# Edits to a minibinder against a Microgenomates ribosomal protein

The target was a ribosomal protein from the Microgenomates group, possibly a single domain of it.

Target sequence: MIDKTKLYPLAEAIALVKKTSLTKFDGTVELHVNLNPMSLGDAKGDYRGTVSLPHGTGKEVRVAIADDALLSKIESGTIDFDVLVAHPSMMPKLAKLAKTLGPKGLMPNPKNGTVSPDPEKRAKELAHGQVNFKAEPGNPIIHMGIGKVSFDEKKLTENIQAILTSIGMTKISRVTLASTMGPGIKVAL

Starting binder sequence: SVMEIIRRMREAERAFDRKMDEQVAEFEAADPVDYDDWNAFMDYVNAYRRKMRRLRRQLRRELNQ

A model of the two together, with the target as the first chain:
Amino acid sequence: MIDKTKLYPLAEAIALVKKTSLTKFDGTVELHVNLNPMSLGDAKGDYRGTVSLPHGTGKEVRVAIADDALLSKIESGTIDFDVLVAHPSMMPKLAKLAKTLGPKGLMPNPKNGTVSPDPEKRAKELAHGQVNFKAEPGNPIIHMGIGKVSFDEKKLTENIQAILTSIGMTKISRVTLASTMGPGIKVAL
Amino acid sequence: SVMEIIRRMREAERAFDRKMDEQVAEFEAADPVDYDDWNAFMDYVNAYRRKMRRLRRQLRRELNQ
């Protein structure tokens, strides 16, 4: 039983989210952050940012970095990654694989950051669950996925704290936690 | 028809393969690779993927009748 007027300590809110998950599969835990409009200044309606979740969102993304050994594996037909990241110096070699990688949508591209002068950093960001957040137009609320219902409490807590720290506690008026299709549970800050 | 859709897919694949062979030669000759040239190359690749996606949808519809 959830009291919609009560603010729950974070640990209890997480437990209630797990209890109230209604889906048959491992649902997504969502965080809803109401912002204090007075604290936003000129960013009204256009507030946005980026945060790296220390435990990811539960969406598994296999990120590989292009090197000669990997390109040889790709030439032999082995592709066991979801995203390929490369240093610009690898671009001529990547062009040779366009017949293989192009149709699969795996070609690195500077426009989306998969060609990078620091591919190890970019790969870490893509694999580590870097997420963007943006307040809804005309409504200072941020909605974002922060993990799966099956994540343990420590993982969810650390992800939540990373987000709140990135936004700034002074800009936050309310935090609500919910699973997909589950009830919103207000969190005591 | 099914056969016409398959013919269009095969034609698109052959055109893509020829274009890729041309682009490889151009990028091997470039040092360094120009990002504007790479972006145009990627635009072509993405257009090919969209075309093949459309053709695969059409094929699926024809096969499910």

All structures and outcomes described here were computed rather than measured, and may not reflect real binding.

## Leu27, Gln28, Phe42 and Lys49

The first design had leucine in place of Phe27, glutamine in place of Glu28, phenylalanine in place of Met42 and lysine in place of Arg49. These edits appeared to impair predicted binding severely, and the starting binder remained the parent sequence, the best so far on which the next edits were made.

In the parent, Phe27 rested on the target's Ala95, Glu28 formed a salt bridge with Lys96, and Met42 lay against Met107 and Asn109. Arg49 touched the target's Gly102, Pro103 and Gly105 and hydrogen-bonded to the Pro103 backbone. The variant could not be placed reliably on the target, so its contacts were unknown and no single edit could be blamed.

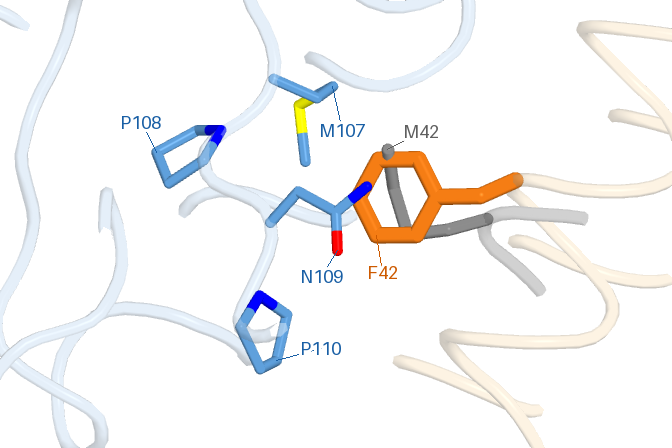
Phenylalanine in place of Met42 near target residues Met107 to Pro110, with the old side chain gray, the new one orange and the target's residues blue. These views use one predicted model apiece and draw its polar contacts as dashes; the description keeps to bonds found in a majority of the models.

## Glu27, Gly39, Asn48 and Lys49

Swapped into the parent sequence, glutamate in place of Phe27, glycine in place of Asn39, asparagine in place of Tyr48 and lysine in place of Arg49 greatly weakened modelled binding. None was kept.

No dependable complex was obtained. The edits removed the rings that had met the target's Ala95 and Pro103, along with the side chain that had touched Lys111. Lost nonpolar contact may have contributed, as may glycine's tendency to destabilize helices.

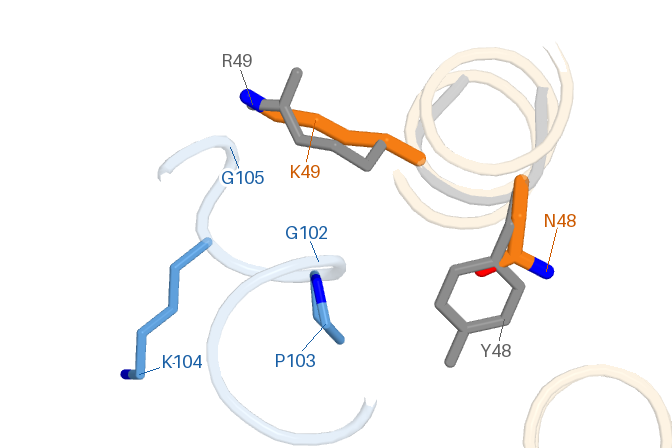
Lysine in place of Arg49 and asparagine in place of Tyr48, laid onto the parent's pose beside target residues Gly102 to Gly105.

## Glu16

Glutamate in place of Phe16 brought a steep fall in predicted affinity and was discarded.

Phe16, in the binder's first helix, had rested on the target's Pro103, whereas glutamate made no lasting contact. The binder's Phe41 also lost touch with the target's Met107. A charged side chain was probably a poor substitute for a phenyl ring beside the nonpolar proline.

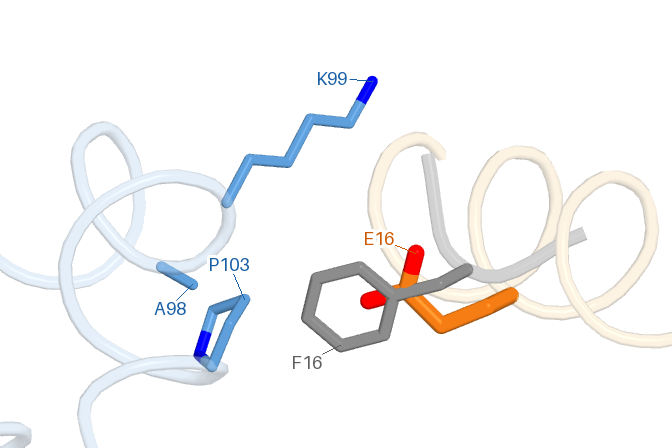
Glutamate in place of Phe16, shown with the target's Ala98, Lys99 and Pro103.

## Phe49

The design with phenylalanine in place of Arg49 was judged beneficial to predicted binding and became the parent sequence.

This position in the second helix gave up its contacts with the target's Gly102 and Gly105 and its hydrogen bond to Pro103. The new ring lay against Pro103 and Lys99, and the contacts around Lys99 rearranged. The binder's Glu13 and Asp17 formed salt bridges to it, replacing the one from Asp21, while Phe16 moved onto it from Pro103 and Met20 left it. Lysine has a hydrocarbon stem below its charged tip, so the gain may have come from pairing rings with the stem and acids with the tip.

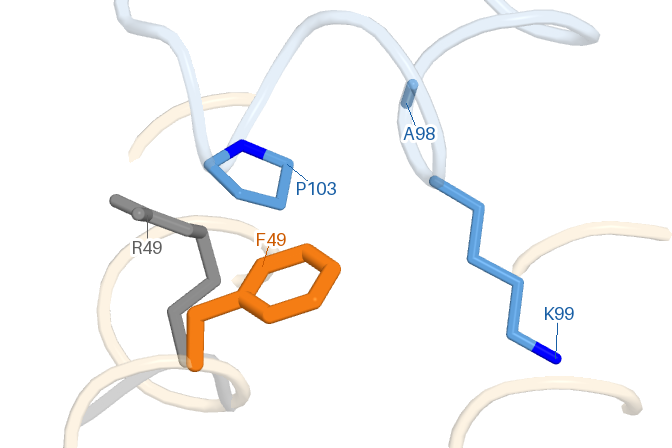
Phenylalanine in place of Arg49 near the target's Ala98, Lys99 and Pro103, with the old binder laid onto the new pose.

## Phe38

With phenylalanine in place of Trp38, the binder was expected to bind the target less well, and the parent kept its tryptophan.

Trp38 had spanned the target's Met91, Leu94, Ala95, Met107 and Pro110 and hydrogen-bonded to the backbone of Pro108. Phenylalanine reached only the methionines, although the binder's Tyr35 gained contact with the target's Pro88. The smaller ring, which lacks the indole NH, presumably neither filled the site nor replaced the hydrogen bond.

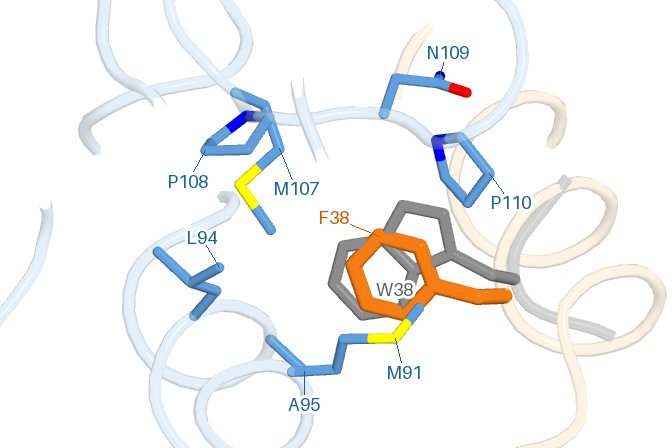
Phenylalanine in place of Trp38 among the target's Met91, Leu94, Ala95 and Met107 to Pro110.

## Ile2, Leu20, Phe28 and Phe39

Isoleucine in place of Val2, leucine in place of Met20, phenylalanine in place of Glu28 and phenylalanine in place of Asn39 together appeared to improve predicted binding. All four passed into the new parent sequence.

Position 2 made no stable target contact before or after, and position 20 shifted from the target's Ala98 to Lys99. Phe28 exchanged the salt bridge to Lys96 for packing against Pro92, Lys93 and Lys96, while Phe39 added Pro110 to the existing contact with Lys111. The binder's Trp38 lost the target's Leu94 and Pro110. Both new rings met a proline and a neighboring lysine, as Phe49 did, which suggested a shared preference, but no edit could be credited individually.

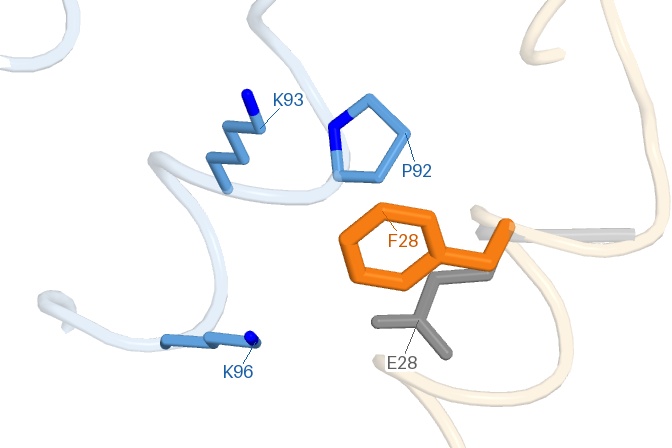
Phenylalanine in place of Glu28 beside the target's Pro92, Lys93 and Lys96.

## Glu14, Glu28, Asp35 and Asp49

Introduced into the parent sequence, glutamate in place of Arg14, glutamate in place of Phe28, aspartate in place of Tyr35 and aspartate in place of Phe49 impaired modelled binding. The parent was retained.

Position 14 stayed clear of the target. Glu28 restored the salt bridge to the target's Lys96 and still touched Pro92, but lost Lys93. Asp35 kept Pro110 but lost Met91, Asp49 kept Pro103 but lost Lys99, and the binder's Trp38 regained Pro110. Although this surface is rich in lysine, the added acids apparently did not make up for the rings removed.

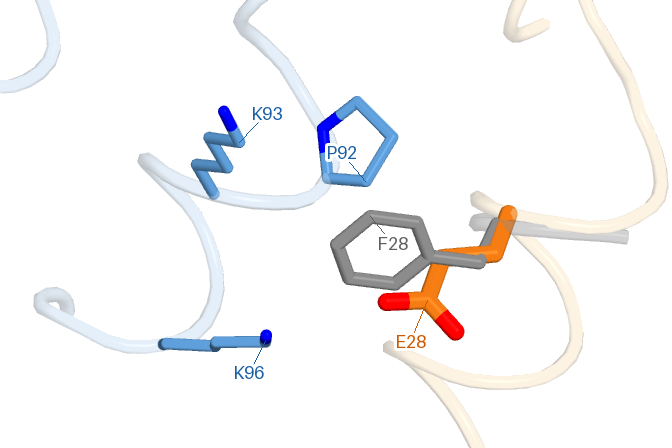
Glutamate in place of Phe28, shown with the target's Pro92, Lys93 and Lys96.

## Asp27

Aspartate in place of Phe27 sent predicted affinity sharply down and was not carried forward.

Phe27 had covered the target's Pro92 and Ala95, but aspartate reached only Pro92. Nearby, the binder's Val24 lost Ala95 and Phe28 lost Lys93 and Lys96, though Trp38 regained Leu94. A short, charged side chain on this nonpolar patch seemed to loosen the neighboring part of the first helix from the target.

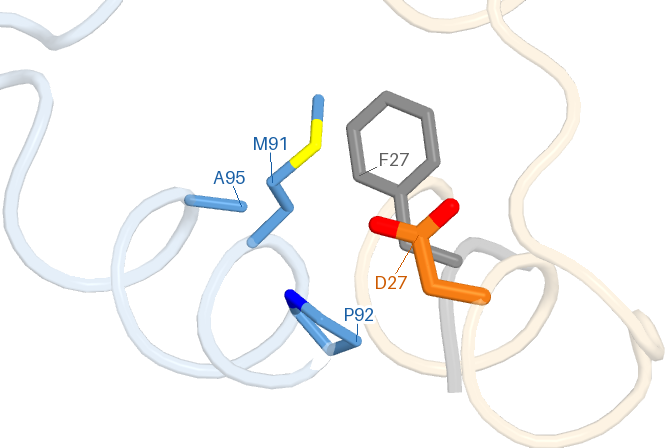
Aspartate in place of Phe27 near the target's Met91, Pro92 and Ala95.

## Met49

Methionine in place of Phe49 was assessed as highly detrimental to predicted binding, so phenylalanine stayed.

The ring had lain against the target's Lys99 and Pro103, and with methionine the binder had no reliable placement. Nonpolar character alone was evidently not enough, and a flat, rigid ring may have fitted better than a flexible chain. The contacts did not explain why this loss exceeded that of the design containing Asp49.

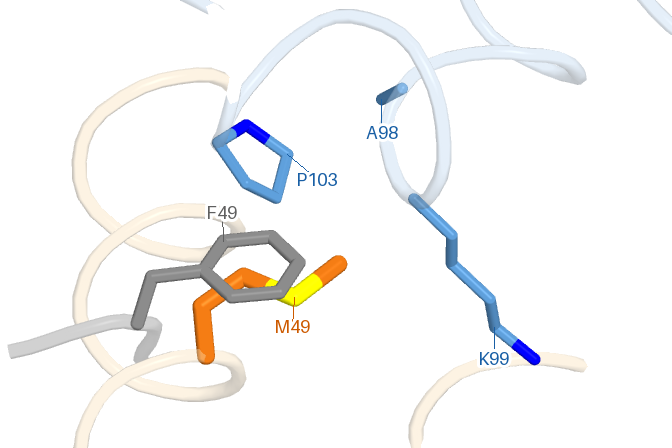
Methionine in place of Phe49 beside the target's Ala98, Lys99 and Pro103.

## Met20, Ala24, Tyr38 and Tyr39

The design with methionine in place of Leu20, alanine in place of Val24, tyrosine in place of Trp38 and tyrosine in place of Phe39 was expected to bind far worse than the parent. It was set aside.

In the parent, Leu20 touched the target's Lys99, Val24 touched Ala95 and Lys96, and Phe39 touched Pro110 and Lys111. The variant's position on the target was uncertain. Losing Trp38 was a plausible contributor, given the earlier result with phenylalanine there, but the other edits could also have mattered.

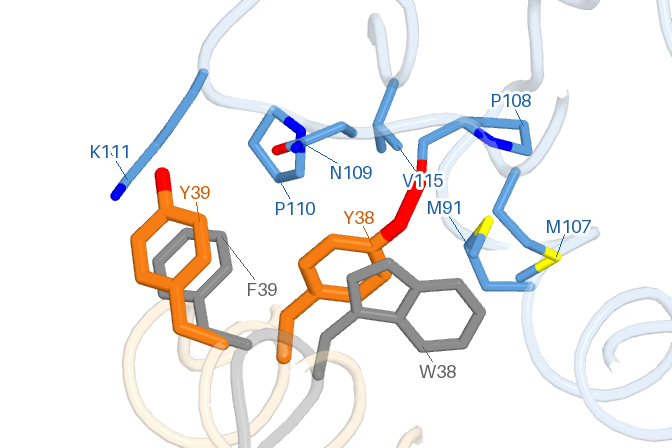
Tyrosine in place of both Trp38 and Phe39, with the target's Met91, Met107 to Lys111 and Val115.

## Asp13, Val16, Leu27 and Lys49

Aspartate in place of Glu13, valine in place of Phe16, leucine in place of Phe27 and lysine in place of Phe49 appeared to harm predicted binding greatly, and were dropped.

Glu13, Phe16 and Phe49 had all engaged the target's Lys99, while Phe27 had covered Pro92 and Ala95. No trustworthy pose emerged. A shorter acid, fewer rings and a new positive charge near Lys99 could each have played a part.

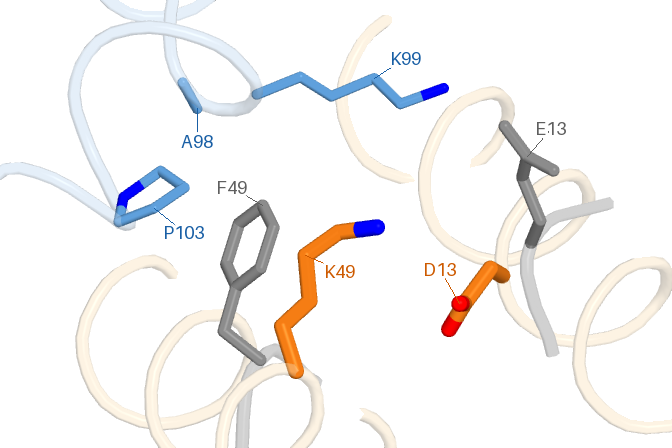
Lysine in place of Phe49 and aspartate in place of Glu13, laid onto the parent's pose near the target's Ala98, Lys99 and Pro103.

## Thr24, Trp28, Glu41 and Leu49

Placed in the parent sequence, threonine in place of Val24, tryptophan in place of Phe28, glutamate in place of Phe41 and leucine in place of Phe49 substantially weakened modelled binding. The parent stood.

The complex was too uncertain to show new contacts. Phe41 had rested on the target's Ala95 and Ala98, and Val24 on Ala95 and Lys96, so the edits may have brought polar groups onto a nonpolar helix face. The ring at position 49 was also lost, and the effect of enlarging the one at 28 could not be separated.

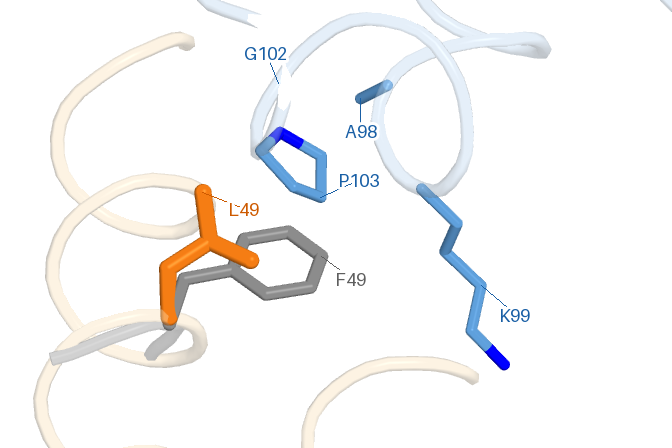
Leucine in place of Phe49, laid onto the parent's pose with the target's Ala98, Lys99, Gly102 and Pro103.

## Asn27, Tyr28, Val39 and Ile41

With asparagine in place of Phe27, tyrosine in place of Phe28, valine in place of Phe39 and isoleucine in place of Phe41, predicted affinity fell heavily. These edits were not adopted.

The parent's rings had covered the target from Pro92 to Ala98 and at Pro110 and Lys111, and the variant found no well-defined placement. Polar asparagine at position 27 may have shared the drawback of aspartate, while valine and isoleucine offered less surface and are less suited to helices.

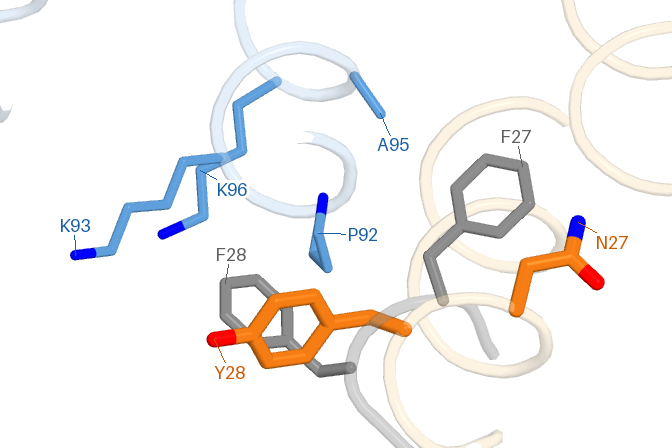
Tyrosine in place of Phe28 and asparagine in place of Phe27, laid onto the parent's pose near the target's Pro92, Lys93, Ala95 and Lys96.

## Met39

Methionine in place of Phe39 was judged of little consequence for predicted binding, and the parent kept phenylalanine.

Methionine preserved the contacts with the target's Pro110 and Lys111 and added Asn109. The binder's Tyr35 gained Val115, and Trp38 regained Leu94 and Pro110, yet the extra contacts brought no clear benefit. Unlike position 49, this site facing a target loop seemed to accept a flexible nonpolar chain as readily as a ring.

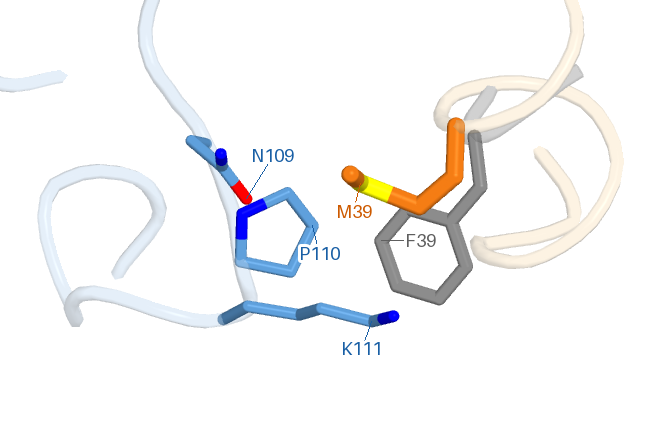
Methionine in place of Phe39 beside the target's Asn109, Pro110 and Lys111.

## Glu17, Phe20, Leu39 and Leu49

The design with glutamate in place of Asp17, phenylalanine in place of Leu20, leucine in place of Phe39 and leucine in place of Phe49 was expected to bind much more weakly. The parent was unchanged.

Asp17, Leu20 and Phe49 had all met the target's Lys99, and Phe39 had met Pro110 and Lys111. The variant could not be positioned with confidence. Larger residues at 17 and 20 may have crowded Lys99, although the methionine result suggested that losing Phe49 could have been enough.

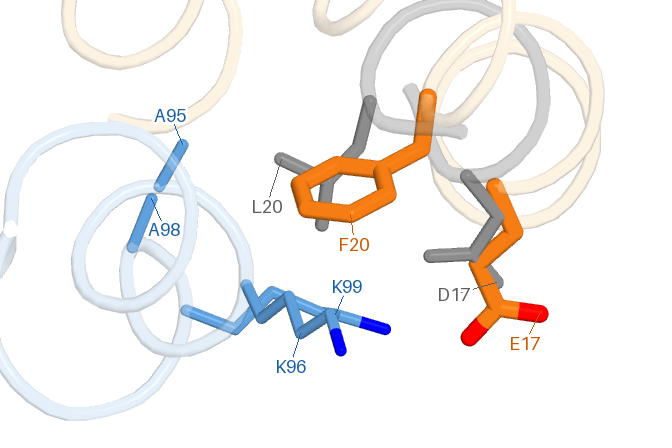
Phenylalanine in place of Leu20 and glutamate in place of Asp17, laid onto the parent's pose with the target's Ala95, Lys96, Ala98 and Lys99.

## The best design and what the predictions favored

The best design had isoleucine in place of Val2, leucine in place of Met20, and phenylalanine in place of Glu28, Asn39 and Arg49. It was predicted to bind far better than the starting binder, with a confidently modelled interface.

Final binder sequence: SIMEIIRRMREAERAFDRKLDEQVAEFFAADPVDYDDWFAFMDYVNAYFRKMRRLRRQLRRELNQ

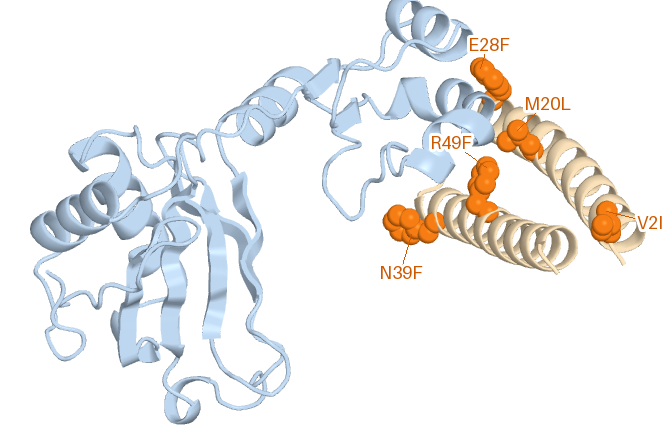
The whole final complex, with the target pale blue, the binder pale orange and the side chains that differ from the start as orange spheres.

The predictions favored a binder that laid aromatic and other nonpolar side chains over the target's prolines, alanines, methionines and lysine stems. Single edits gave the firmest support for Phe49 against the target's Lys99 and Pro103, Phe27 on Pro92 and Ala95, and Trp38 against Met91, Ala95 and Met107 with its hydrogen bond to Pro108. Phe16 was also preferred to glutamate, though this was tested before it moved from Pro103 to Lys99. Binder position 39, on the target's Pro110 and Lys111, took phenylalanine or methionine about equally well.

Support for the binder's Leu20, Val24, Phe28, Tyr35 and Phe41 came only from combined edits and modelled contacts. The same held for Glu13 and Asp17, the acids that paired with the target's Lys99.

The predictions argued against acids at binder positions 16 and 27, a smaller ring at 38 and methionine at 49. More broadly, they disfavored trading interface rings for charged or smaller side chains, even where the exchange restored a salt bridge.